# Nanobody mutations at a flavodoxin-like domain

The target is a flavodoxin-like domain-containing protein from an Omnitrophica bacterium.

Target sequence: MKVAIVFYSFSGNTEKAVLFLKNFFLRKNIPVEVFRLKPVKEETSFFRHGMQAFLKEAPPILEINYDLDSYDLVVFASPVWAFTISPALRSYLRKVKNLARKKIVCFLTFGSGVGAKKALRELESILKSKKAEIIFSKSLAGSKVENKSYLEESFRDLTKLF

Starting nanobody, numbered sequentially rather than by an antibody scheme: QVKLQESGGGLVQPGESLTLSCAVSVRNSPIALMGWYRQAPGKQREMVASILIDGNTYYLDSVKGRFTVSRDNTKNTVKLQMNSLKPEDTAIYYCNAGVTRGGDGVQYWGQGTQVTVSS

Here is the predicted structure of the unmutated complex.
Amino acid sequence: MKVAIVFYSFSGNTEKAVLFLKNFFLRKNIPVEVFRLKPVKEETSFFRHGMQAFLKEAPPILEINYDLDSYDLVVFASPVWAFTISPALRSYLRKVKNLARKKIVCFLTFGSGVGAKKALRELESILKSKKAEIIFSKSLAGSKVENKSYLEESFRDLTKLF
Amino acid sequence: QVKLQESGGGLVQPGESLTLSCAVSVRNSPIALMGWYRQAPGKQREMVASILIDGNTYYLDSVKGRFTVSRDNTKNTVKLQMNSLKPEDTAIYYCNAGVTRGGDGVQYWGQGTQVTVSS
Repeated sequence: MKVAIVFYSFSGNTEKAVLFLKNFFLRKNIPVEVFRLKPVKEETSFFRHGMQAFLKEAPPILEINYDLDSYDLVVFASPVWAFTISPALRSYLRKVKNLARKKIVCFLTFGSGVGAKKALRELESILKSKKAEIIFSKSLAGSKVENKSYLEESFRDLTKLF
Repeated sequence: QVKLQESGGGLVQPGESLTLSCAVSVRNSPIALMGWYRQAPGKQREMVASILIDGNTYYLDSVKGRFTVSRDNTKNTVKLQMNSLKPEDTAIYYCNAGVTRGGDGVQYWGQGTQVTVSS
């Protein structure tokens, strides 16, 4: 079994949850490759990041592997901004190949929680349109990602499969 | 047209509180982002607090724990509750809104309201 984790993180909360899963797979002797999405032009202002998300922009991202055929499980993760997924993840999903019948895990990290369900449903819809098999889908509180018990509980339905 | 009307500035003593309010009028466009910037004499304008349409917030480090931004999406108002005011908070405070126009994001500004904290 070989796992890919594809994610974007702005404040580090999504990254912390990604590291939890990476360490889980490594402890199970499951090879895992982590792909952090990086915009070609990193927006540093909160205003610009917020407007990009609200407008559902798909800005250019740095070159990365878009062919996931060699992985048995793929994880997609991003923060929730303006009721939607990050612009970088949107850019990746527009170019990604070979997701048909691929087993997919997805999770989003939220601040306020408002619109987290809407953002998650949007991500699920995009992945289903690519014929992916979603085996786990969750929204997580960004304020709680340093709490190991919270992450263990949040990912229990996924980690029990391994 | 997009119109921003600020209120609530004034002169206060250190440790006192003020509430700034801004009403944003716009037709048939959601306001993706609202917030407050400030500019002290001789300094560059800086973002103080911002709030996205989904309630996510960001604060300047020096105001965290003292200032709270909130918005009412029904009335298109943004408020800044400023507690424990310090002389260093003396500035002109500007309301800011991000609105969509023809598929682009456009930033709009109020005219500013003076906040003065006497030393």

All structures and changes in binding described here come from computation, not measurement.

## CDR1, CDR2 and their surroundings

The starting nanobody is our first template, the design a mutant is built on and compared with. Its A32, in CDR1, rests against the target's helical M51 and F54, while G103, in CDR3, grazes target L55. What happens with A32→E and G103→L?

Prediction: The mutant underperforms in silico, and the template stays. No reliable binding arrangement emerges. A charged glutamate probably suits this hydrophobic surface poorly, although the loss of glycine's flexibility could also matter.

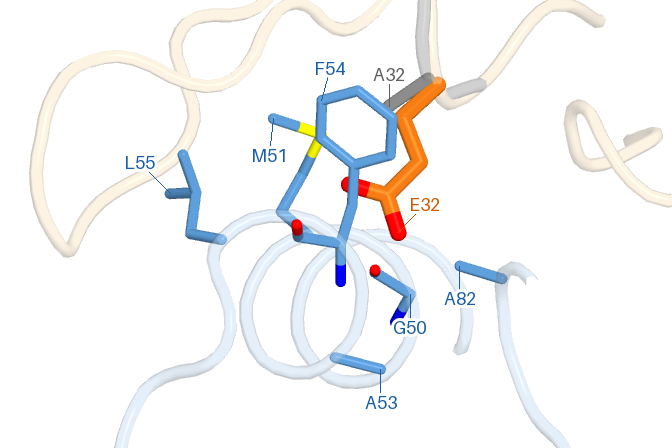
A32→E overlaid on the template's pose near target M51, F54 and L55, with the old side chain gray, the new one orange and target residues blue. Throughout, dashed lines are the polar contacts of just the one model drawn; the text follows the consensus of the predictions, so the two can differ.

In CDR2, the binder's D54 lies against target A82 and F83 and hydrogen-bonds to their backbone, while its own backbone bonds to target S112. Binder N56 hydrogen-bonds to the backbone of target V80 and S112. How do D54→M and N56→P fare?

Prediction: Together they are expected to reduce affinity, and both are dropped. The mutant cannot be placed with confidence. Neither new side chain can reproduce those polar contacts, and proline may also distort the loop.

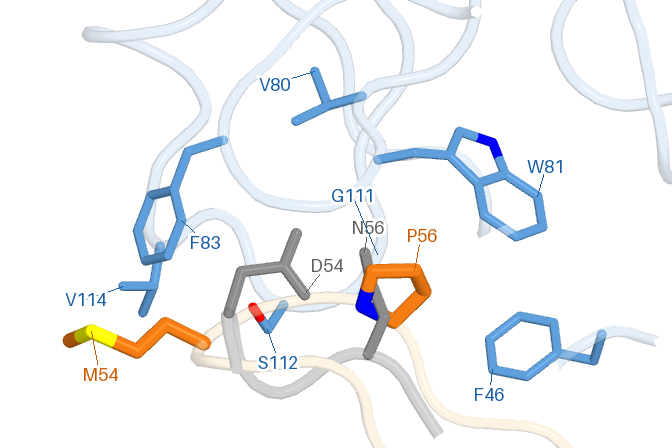
D54→M and N56→P near target V80, W81, F83 and S112.

The binder's L33, in CDR1, touches the target's helical F46 and F47. What does L33→P do on its own?

Prediction: It outperforms the template in silico and is carried forward. P33 contacts target F47 and M51, and binder N96 now reaches F47 as well. The compact, nonpolar ring may let the helix settle closer, while also stiffening CDR1.

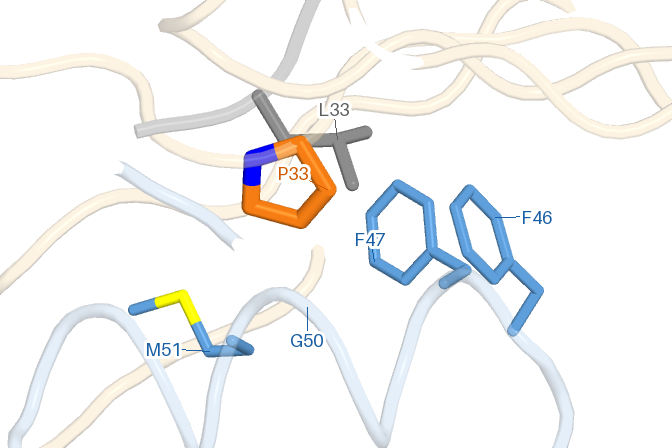
L33→P beside target F46, F47 and M51.

## Around the target's phenylalanines

In this template, Y58 of CDR2 leans on target F10 and F46, and Q107 of CDR3 leans on target F47. What follows from Y58→I with Q107→A?

Prediction: Affinity is expected to fall, so the template is retained. The modelled complex is too uncertain to read contacts from. Isoleucine lacks a flat ring to lay against the phenylalanines, and alanine may be too short to reach F47. Either could be responsible.

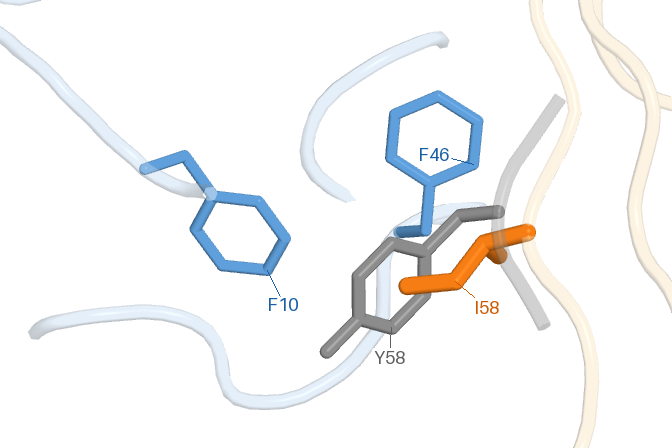
Y58→I beside target F10 and F46.

Binder Y58 still meets target F10 and F46, and G98 in CDR3 only brushes target F47 and M51. What about Y58→V with G98→I?

Prediction: This mutant underperforms by a wide margin in silico and is set aside. It finds no dependable placement. Valine offers the phenylalanines little surface, while isoleucine may crowd the helix where glycine left room.

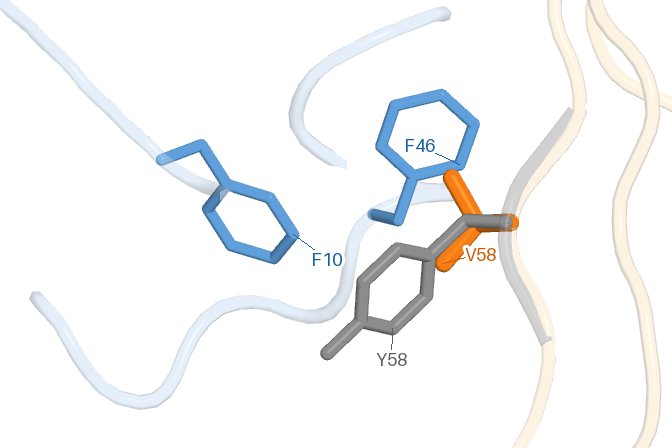
Y58→V overlaid on the template's pose, with target F10 and F46.

The binder's A32 now touches target F54, and G55 in CDR2 lies at the edge of contact with target S112. How does the pair A32→L and G55→Q compare?

Prediction: It is expected to reduce affinity sharply and is not kept. How the mutant would sit is unresolved. Leucine is hydrophobic, unlike the glutamate tried earlier, so size may be the shared problem at position 32. The glutamine's part cannot be separated out.

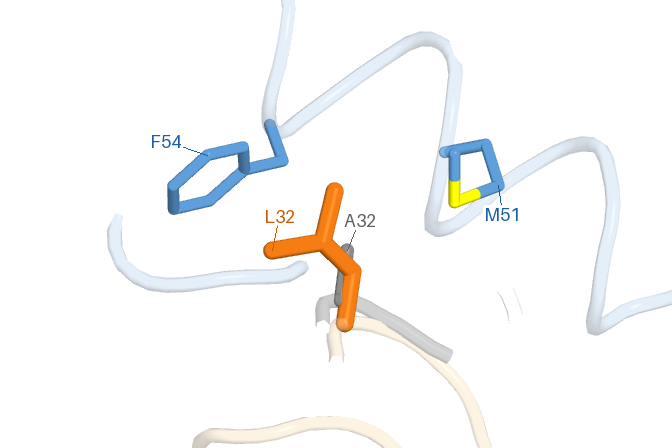
A32→L beside target M51 and F54.

Return to binder Y58, against target F10 and F46, and binder Q107, against target F47. What is the effect of Y58→H with Q107→E?

Prediction: The mutant greatly outperforms the template in silico and replaces it. H58 keeps both phenylalanine contacts. E107 stays against F47, reaches target M51 and forms a salt bridge with target R48. That charge pair is a plausible source of the gain, with histidine preserving an aromatic ring at 58, but the two mutations are not tested separately.

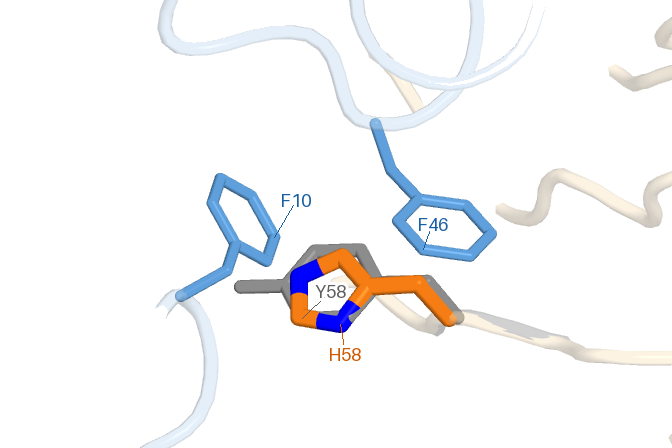
Y58→H beside target F10 and F46.

## The CDR2 turn and neighbouring loops

Binder P33 sits against target F47 and M51. Binder N56 touches target F46 and hydrogen-bonds to the backbone of target V80. What comes of P33→L together with N56→Q?

Prediction: A large drop in affinity is expected, and the template is unchanged. No trustworthy complex is obtained. Restoring leucine undoes a mutation that helped on its own, and glutamine's extra methylene may push its amide out of position for V80.

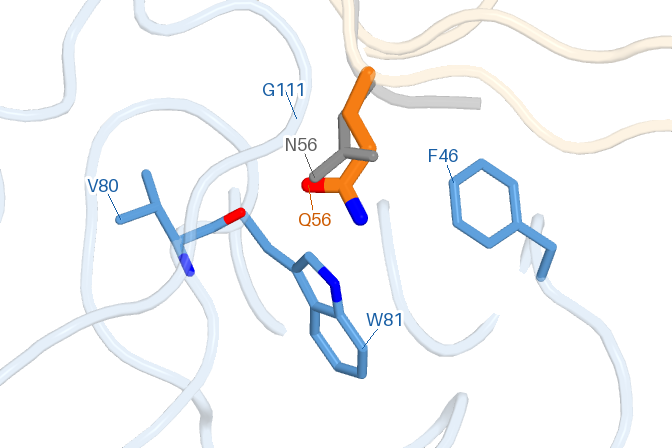
N56→Q near target F46, V80 and W81.

Binder D54 retains its hydrogen bonds to the target loops at A82, F83 and S112, whereas T57, also in CDR2, makes only glancing contact with target F46. Where do D54→V and T57→M lead?

Prediction: In silico, the mutant underperforms heavily and is discarded. Its position on the target is uncertain. Valine cannot accept hydrogen bonds through its side chain, so it probably leaves the target's backbone without a partner. The longer methionine may contribute too.

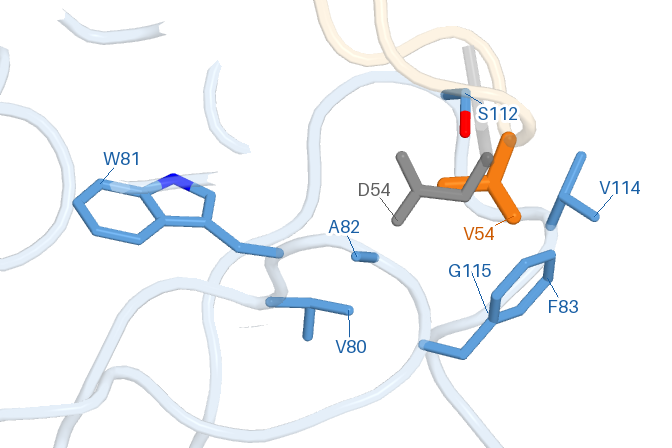
D54→V overlaid on the template's pose near target A82, F83 and S112.

Binder G55 skims target S112, and D104 in CDR3 skims target L55. What happens with G55→Y and D104→L?

Prediction: These mutations are expected to enhance affinity, and both enter the template. Y55 lies against target V114, while L104 remains marginal at L55. Binder S50 loses its contact with target F46, and binder E107 loses target M51. Covering V114 with a broad ring may outweigh those losses, though removing the aspartate's charge could also help.

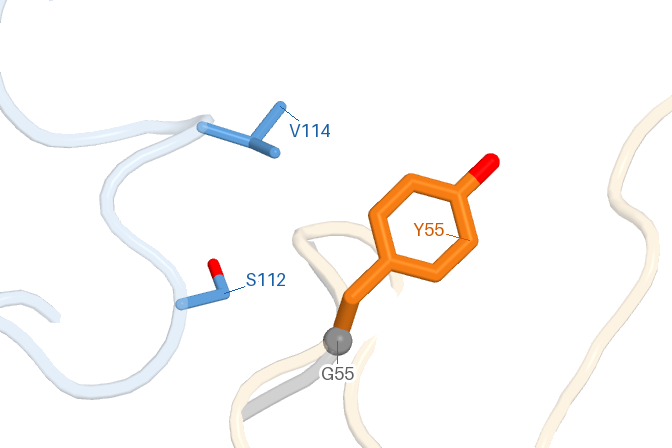
G55→Y beside target S112 and V114.

The binder's P33 nestles against target F47 and M51, and G105 in CDR3 lightly touches target M51 and L55. How do P33→F and G105→F perform?

Prediction: The mutant strongly underperforms in silico, so neither mutation is adopted. It yields no convincing docked structure. Phenylalanine matches the helix's hydrophobic character but may be too bulky at either site. At 33, that reading agrees with proline's advantage over leucine.

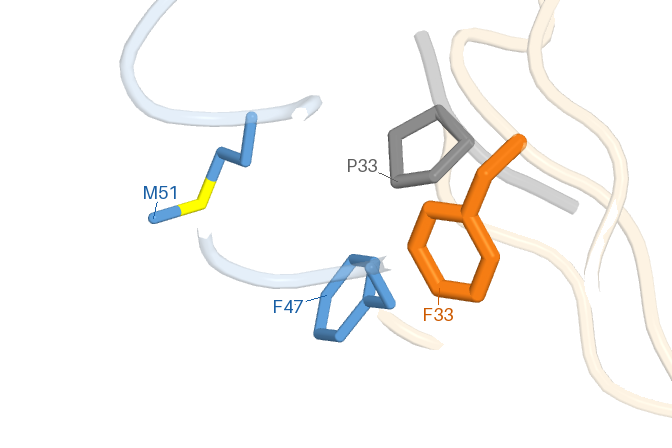
P33→F beside target F47 and M51.

## CDR3 and CDR2 across the interface

Binder V99, in CDR3, has no consistent contact with the target. What does V99→L change?

Prediction: Leucine is expected to reduce affinity, and valine stays. L99 makes only a faint contact with target M51, which does not explain the outcome. Valine may matter for the shape of CDR3 itself.

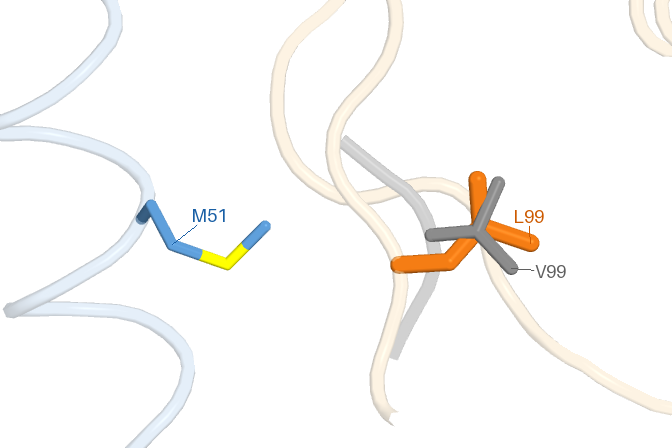
V99→L near target M51.

Binder D54 hydrogen-bonds to the backbone of target A82 and F83, and binder E107 touches target F47 while pairing with target R48. What is the result of D54→E with E107→Q?

Prediction: Affinity is expected to fall steeply, and the mutant is rejected. Its binding geometry is left unsettled. Both swaps look conservative, yet glutamate may be too long for aspartate's backbone contacts, and neutral glutamine cannot form a salt bridge. Their individual costs are unknown.

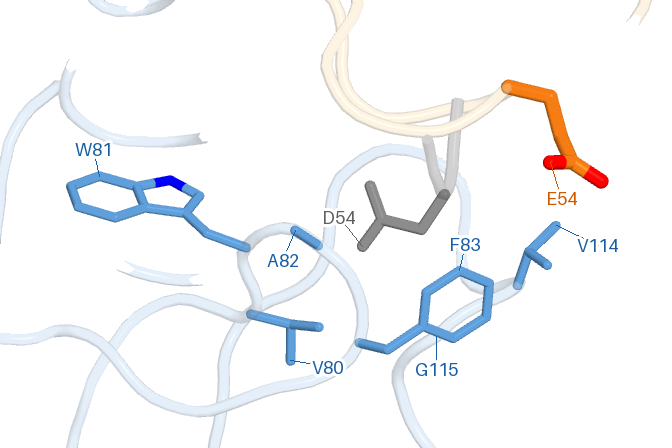
D54→E overlaid on the template's pose near target W81, A82 and F83.

In CDR3, the binder's A97 grazes target F47, and T100 rests on target F54 and L55. What about A97→P with T100→S?

Prediction: This pair underperforms markedly in silico and is left behind. No well-defined complex is found. Proline removes a backbone hydrogen-bond donor and may disturb the base of CDR3, while serine lacks the methyl group that threonine can offer a hydrophobic surface.

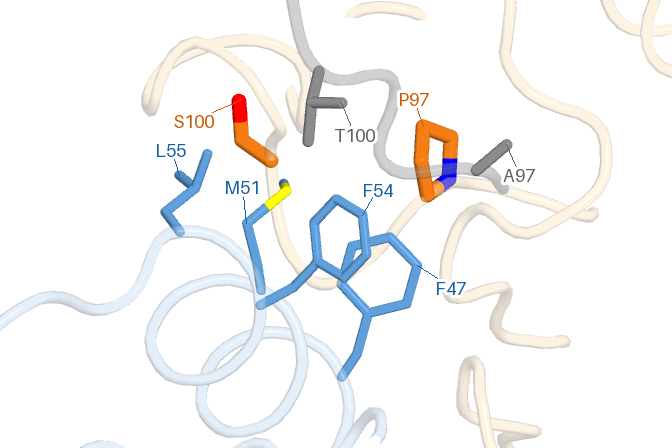
T100→S and A97→P overlaid on the template's pose near target F47, M51, F54 and L55.

Binder H58 contacts target F10 and F46, and binder L104 just reaches target L55. How do H58→Y and L104→R compare with the template?

Prediction: The mutant outperforms it in silico, and both mutations are kept. Y58 meets the same phenylalanines and R104 stays peripheral, so the contacts give no clear explanation. Tyrosine may cover the rings more fully, or arginine may suit an exposed position. Tyrosine's return also suggests, without proving, that Q107→E drove the earlier gain.

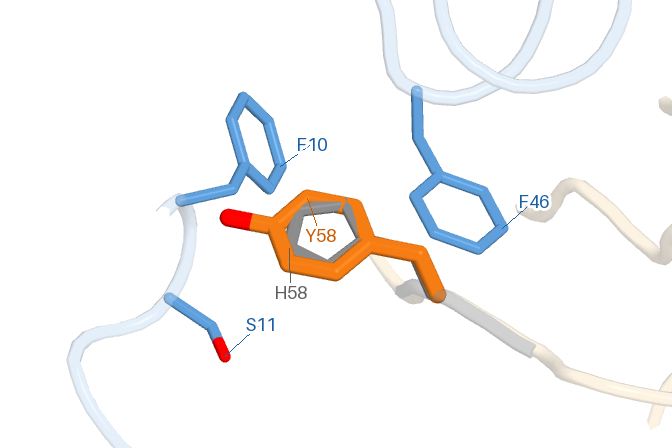
H58→Y near target F10, S11 and F46.

## What the target asks of a binder

This last mutant is the best overall. It carries L33→P, G55→Y, D104→R and Q107→E, and far outperforms the starting nanobody in silico, with a confidently modelled interface.

Final sequence: QVKLQESGGGLVQPGESLTLSCAVSVRNSPIAPMGWYRQAPGKQREMVASILIDYNTYYLDSVKGRFTVSRDNTKNTVKLQMNSLKPEDTAIYYCNAGVTRGGRGVEYWGQGTQVTVSS

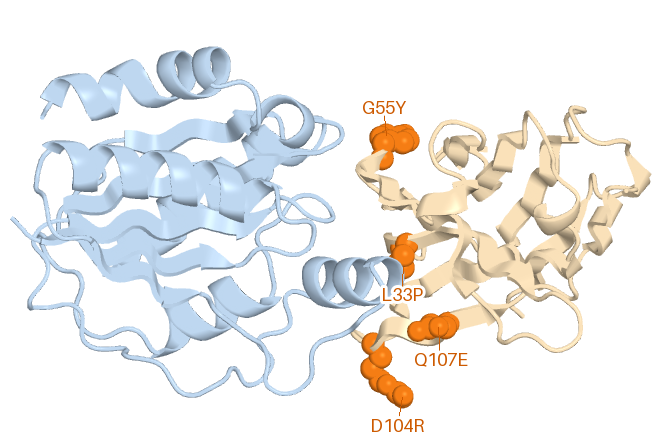
The final complex, with the target pale blue, the binder pale orange and side chains that differ from the start shown as orange spheres.

The predictions favor compact, nonpolar side chains against the target's hydrophobic helical surface. Binder P30 and A32 cover target F54, and binder P33 meets target F47 and M51. Proline at 33 is the only gain isolated by a single mutation. Binder L52 and I53 add hydrophobic contact extending to target W81 and F83, while S50 and N96 of the binder adjoin target F47.

At the target's loops, the predictions favor short polar side chains, binder D54 and N56, that hydrogen-bond to the backbone of target A82, F83 and V80. Aromatic rings suit the flanks, with binder Y55 on target V114 and binder Y58 on target F10 and F46. An acidic residue at binder position 107 complements target R48, and framework Y37 hydrogen-bonds to target S45.

The predictions argue against bulk at binder positions 32 and 33, longer or nonpolar replacements at 54 and 56, aliphatic residues at 58, and losing the charge at 107. They also favor leaving binder residues 97 to 100 alone. Apart from L33→P and V99→L, the evidence comes from paired mutations, so each preference remains an inference.